The target is a YrhB domain-containing protein from Acetobacteraceae.

Target sequence: MRRALLAAALAACAPLRAEEERMSGQSPRAPGPVRDRATAIAVAMEAVAAADPTTDWVPVEEATRERPFGWVVFYTTRAHRETGEPRFMKPGNGPVAVERAMGQVTMLPSAGNPDFVIGVFEAAWTERQRR

Starting nanobody, numbered sequentially along the chain: QVQLQESGGGLVQAGGSLRLSCAVSGSTSNIVTLDWYRQAPGKQRELVASLLFFGSTIYADSVKGRFTITRDNAKNTVYLQMNSLKPEDTAVYYCHALVLVDYSRLKVGNYWGQGTQVTVSS

Folding the sequences together gives this model.
Amino acid sequence: MRRALLAAALAACAPLRAEEERMSGQSPRAPGPVRDRATAIAVAMEAVAAADPTTDWVPVEEATRERPFGWVVFYTTRAHRETGEPRFMKPGNGPVAVERAMGQVTMLPSAGNPDFVIGVFEAAWTERQRR
Amino acid sequence: QVQLQESGGGLVQAGGSLRLSCAVSGSTSNIVTLDWYRQAPGKQRELVASLLFFGSTIYADSVKGRFTITRDNAKNTVYLQMNSLKPEDTAVYYCHALVLVDYSRLKVGNYWGQGTQVTVSS
């Protein structure tokens, strides 16, 4: 059961050329250390706007989570933020991981349970620290 | 179990380019990251580039703008394109996979290739 759910999640989130193209060509350097929540939100939303400049994306600031690696920032459309109506949700708004050390930004997939995607990212981050 | 086989290493002059390949085989459905590490003589192994399963990439500061990690899903191969090579890039380059081995506890396992030598002469 869990392996089937993982396989589906991994297959749905397999590396995509479009996401890689947006990420691989953008910055030769990280934006620098991120020391607080407000800065993490600002850094995340800059990346979100760069990835989709045509959508009025706004942070759900109270949903921001602090993790050992830094912060996870959630966002949605302004219309959804203001009305609460699900019909204004737009797909492709997975949360954004912002690493504390150098301000690295990772756009996480929106598929499935956000706790799972965040957990997998954190496991990968943890392994990088041990090297 | 995942097996990794690097190729494409060699001798190149400073300013030149190389493309490393890593063929990935075995049980690949639970791969979380595919990565390149390098180790110069007398130094600790360091991360060069990481490709996360959802397509995001991470680079060491020393290689940003010069190196690019990509993946060909049809060939199960990950590449490291190395441009503007410098003598300090001289190292053994290792392909690495981080694999989710315990889904419920998010436990991960590490798999390494044998390495390929890259030598950049001045």

All structures and binding outcomes here are computed predictions rather than measurements.

Problem: The binder's L98, in CDR3, rests against the target's helix residues A124 and E127. What does L98W do?

Solution: It is predicted to be harmful, and the mutant has no reliable pose. Tryptophan may be too bulky to lie against this helix.

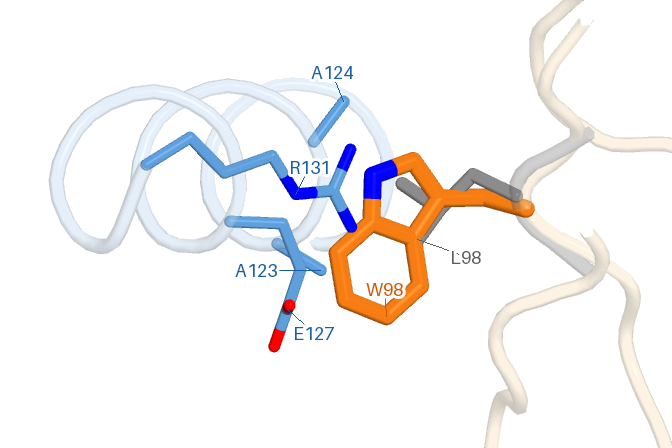
L98W on the parent's pose near target A124 and E127, with the old side chain gray, the new one orange and target residues blue. The close-ups each come from a single predicted structure, whose polar contacts are dashed; the description keeps to bonds found in a majority of the models.

Problem: I31 in CDR1 grazes the target's L10, and L51 in CDR2 grazes its E20. How does I31K+L51V fare?

Solution: Predicted binding is weaker, with no dependable placement. Such faint contacts do not explain the loss.

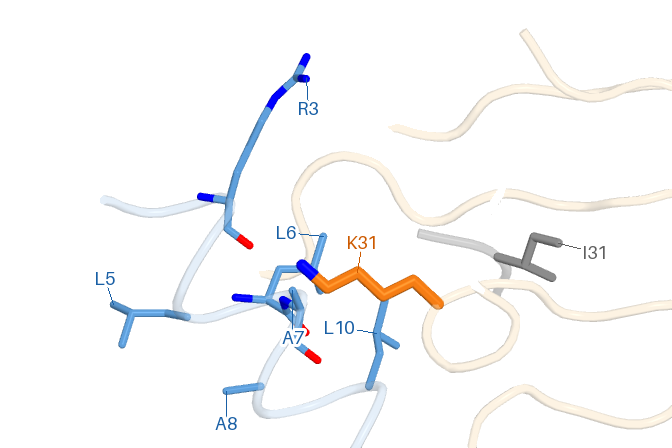
I31K on the parent's pose near target L6, A7 and L10.

Problem: In CDR3, Y103 touches the target's R2, L6 and F116, while L106 touches F116 and G119. What about Y103R+L106M?

Solution: The pair is expected to help and becomes the parent sequence. In a shifted pose, R103 keeps only F116, while M106 adds target V120. Flexible methionine may follow the helix surface better, though either edit could be responsible.

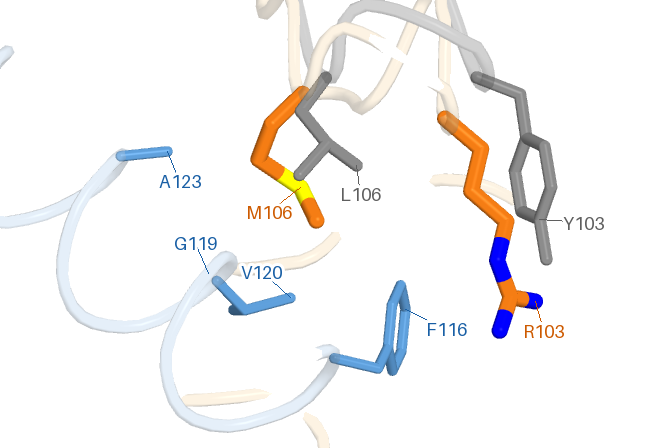
Y103R+L106M near target F116, G119 and V120, with the old binder laid onto the new pose.

Problem: F53 in CDR2 covers the target's F116 and V120, and the binder's L98 still meets A124 and E127. What follows from F53M+L98I?

Solution: Predicted binding is much weaker, and no trustworthy pose emerges. Both edits stay hydrophobic, so shape probably matters at one or both sites.

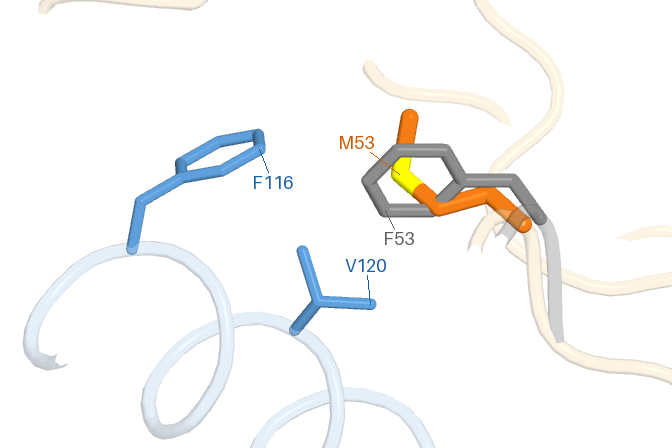
F53M on the parent's pose near target F116 and V120.

Problem: In CDR2, L52 contacts the target's F121, and F54 contacts its L108, P109 and V117. What if they trade side chains, as L52F+F54L?

Solution: The swap is expected to hurt badly and leaves the pose uncertain. A ring at 52 may not make up for losing one at 54.

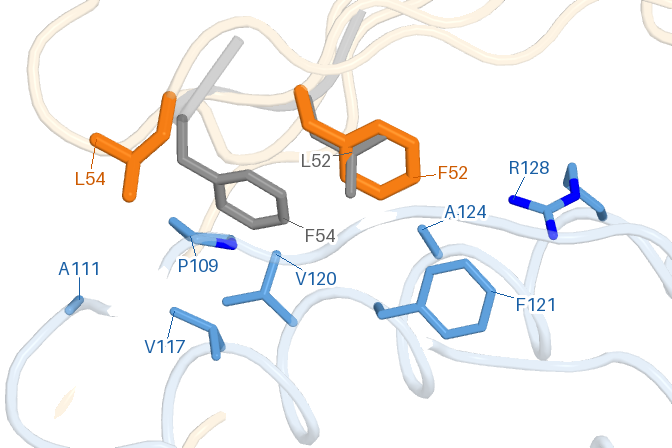
L52F+F54L on the parent's pose near target P109, V117 and F121.

Problem: Starting again from the binder's L52 against target F121, what does L52Y do?

Solution: This edit is predicted to be helpful and joins the parent sequence. Y52 keeps F121, adds A124 and hydrogen-bonds to the target's R128, while framework L47 leaves R128 as the pose moves. Tyrosine probably suits a spot where a hydrophobic patch ends at a charged side chain.

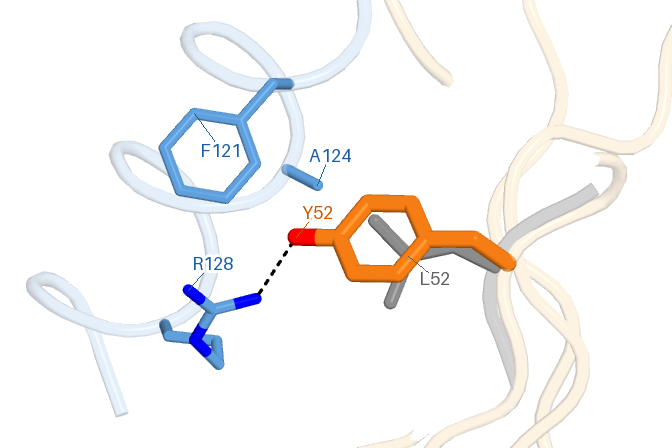
L52Y near target F121, A124 and R128, with the old binder laid onto the new pose.

Problem: I58 in CDR2 only brushes the target's Q26 and R128. How does I58K compare?

Solution: It is predicted to be harmless but no real gain, so the parent sequence stays. The pose adjusts, and K58 forms a salt bridge with target E99 while lying against the positively charged R128. Attraction and repulsion may cancel.

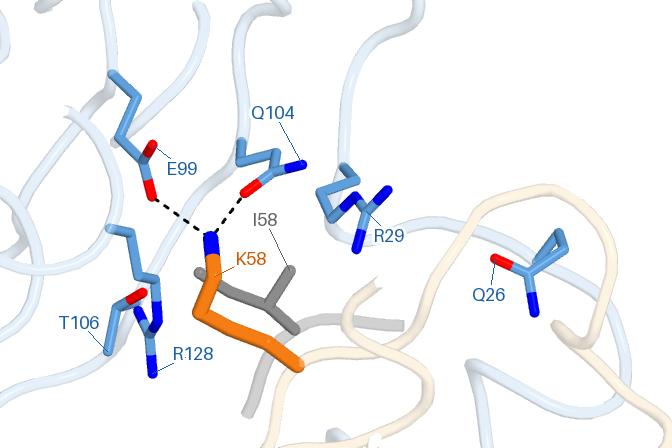
I58K near target E99 and R128.

Problem: The binder's F54 lies on the target's L108 and P109, and its S56 hydrogen-bonds to the backbone of target M107. What does F54N+S56T bring?

Solution: Much weaker predicted binding, without a reliable pose. Polar asparagine seems a poor cover for this hydrophobic loop, although threonine's extra methyl could also interfere.

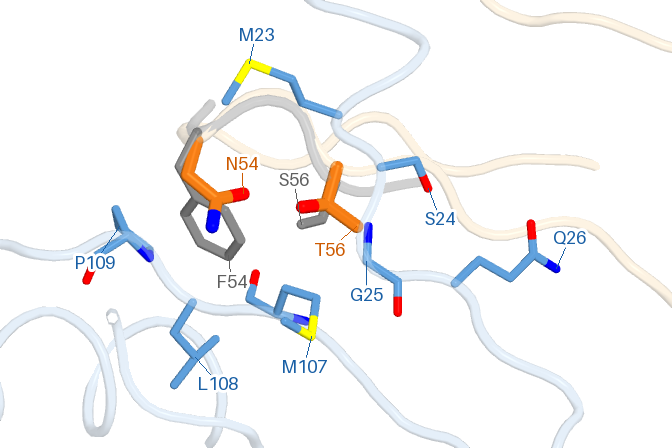
F54N+S56T on the parent's pose near target M107, L108 and P109.

Problem: The binder's Y52 touches target F121 and A124 and hydrogen-bonds to R128, while G55 in CDR2 has no lasting contact. What happens with Y52F+G55W?

Solution: The mutant is predicted to be very harmful. In an altered pose, F52 lies on target L108, P109, V120 and F121 with no bond to R128, and W55 reaches A12 and P109. The binder's F54 loses L108 and P109. Removing the hydroxyl, adding bulk or both may push CDR2 out of register.

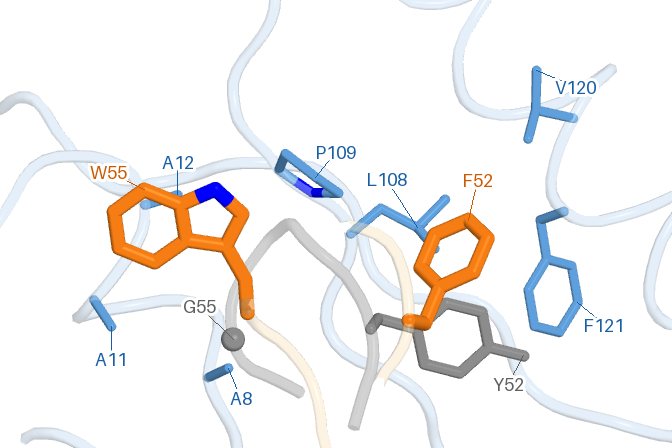
Y52F+G55W near target A12, L108, P109 and F121.

Problem: The binder's L98 sits on target A124 and E127. How does L98F do there?

Solution: It is expected to hurt considerably. F98 adds target A123, but the binder shifts: its M106 loses F116 and its V108 loses E127. As with tryptophan, a ring seems too large here, gaining a contact at its neighbors' expense.

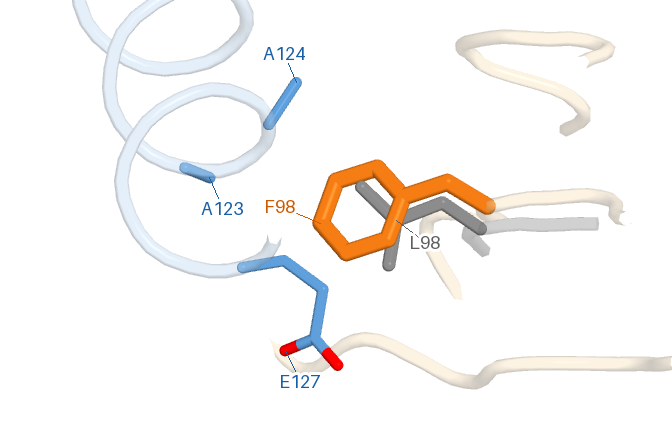
L98F near target A123, A124 and E127.

Problem: With the binder's F54 on target L108 and P109, what is the effect of F54D?

Solution: Predicted binding is far weaker, and the binder finds no convincing position. This single edit shows that 54 matters, probably because aspartate both removes the ring and puts a charge against a hydrophobic surface.

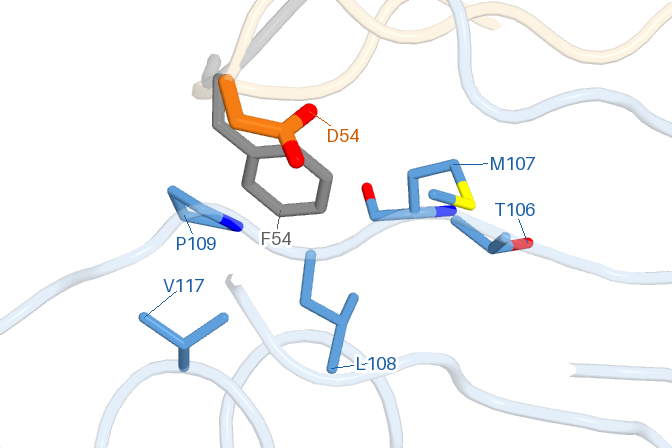
F54D on the parent's pose near target L108, P109 and V117.

Problem: The binder's F54 covers target L108 and P109, and neighboring G55 has no steady partner. What about F54A+G55A?

Solution: The pair is predicted to be strongly harmful. A54 holds no steady contact, A55 just skims target M23, and the binder's Y52 slips off A124 in the changed pose. Alanine is probably too short to replace the ring, and losing glycine may also strain the loop.

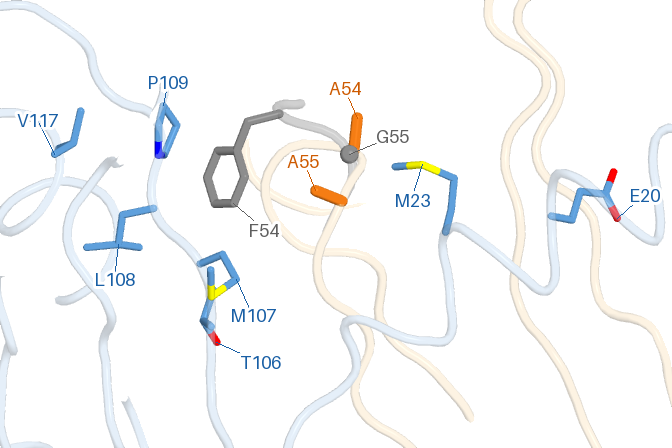
F54A+G55A near target M23, L108 and P109.

Problem: In CDR3, L100 touches the target's F116, while G109 makes no stable contact. What does L100F+G109E do?

Solution: Predicted binding is stronger, and both edits enter the parent sequence. F100 sits on target V120, and E109 has no steady partner. As the pose resettles, the binder's F53 gains F116 and its F54 gains V117 and V120, while its V32 leaves V120 and its R103 leaves F116. The rings may now cluster more snugly around the helix, but an indirect effect of E109 cannot be excluded.

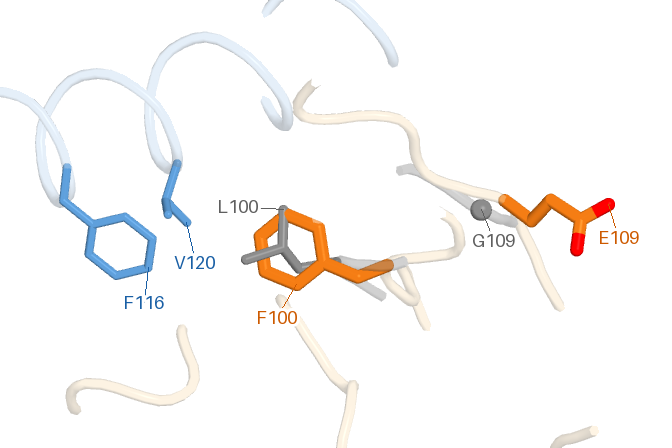
L100F+G109E near target F116 and V120.

Problem: The binder's Y52 engages target F121, A124 and R128, and its F100 rests on V120. How does Y52E+F100A fare?

Solution: It is expected to hurt severely, and no credible pose remains. Glutamate could in principle pair with R128, but that probably cannot offset stripping both rings from the helix.

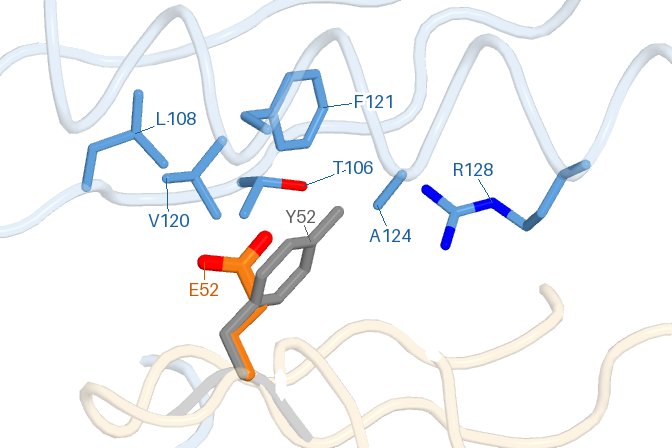
Y52E on the parent's pose near target F121, A124 and R128.

Problem: The binder's I58 now lies on the target's strand residues Q104 and T106, with F100 on V120. What comes of I58F+F100L?

Solution: Predicted binding is essentially unchanged, and the parent sequence is kept. F58 touches target Q104 and R128, and L100 returns to F116. The pose shifts so that the binder's V32 and R103 regain their contacts while its F54 loses V117 and V120. The two arrangements may be comparable, or the edits may offset each other.

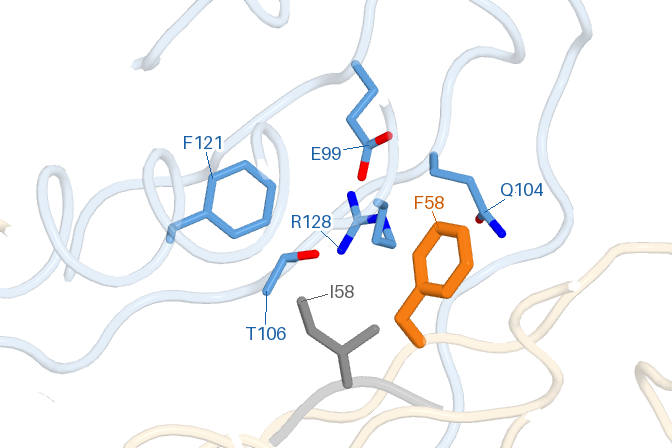
I58F near target Q104, T106 and R128.

The best design carries L52Y+L100F+Y103R+L106M+G109E. Its modelled interface is confident, and its predicted binding is much stronger than that of the starting nanobody.

Final sequence: QVQLQESGGGLVQAGGSLRLSCAVSGSTSNIVTLDWYRQAPGKQRELVASLYFFGSTIYADSVKGRFTITRDNAKNTVYLQMNSLKPEDTAVYYCHALVFVDRSRMKVENYWGQGTQVTVSS

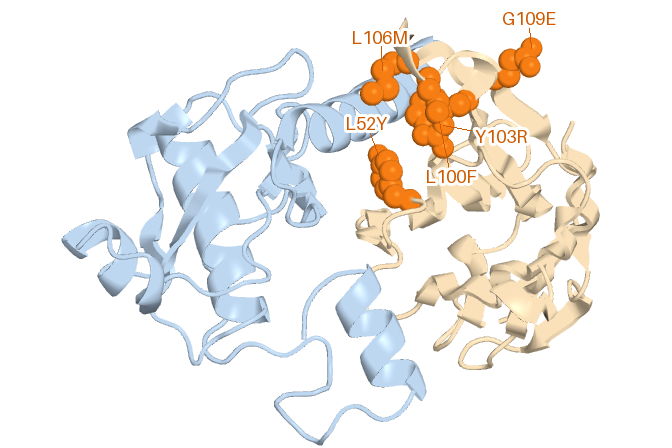
The final complex, with the target pale blue, the binder pale orange and side chains that differ from the start as orange spheres.

The predictions favor hydrophobic cover for the target's helix around F116, V120 and F121 and for its loop at L108 and P109. CDR2 supplies much of this: phenylalanines at 53 and 54, and a tyrosine at 52 that also hydrogen-bonds to target R128. In CDR3 they favor a compact leucine at 98 against target A124 and E127. Methionine at 106 and phenylalanine at 100 fit the helix too, though neither was tested alone and leucine at 100 can serve alongside F58.

Polar contacts line the rim, with binder S56 bonding to the target's M107 backbone, Y59 and K64 to Q104, and N110 to E127. Position 58 tolerates varied side chains. The predictions argue against rings at 98 and against giving up the ring at 54, especially for a charge. Less certainly, they also disfavor replacing Y52, F53 or G55.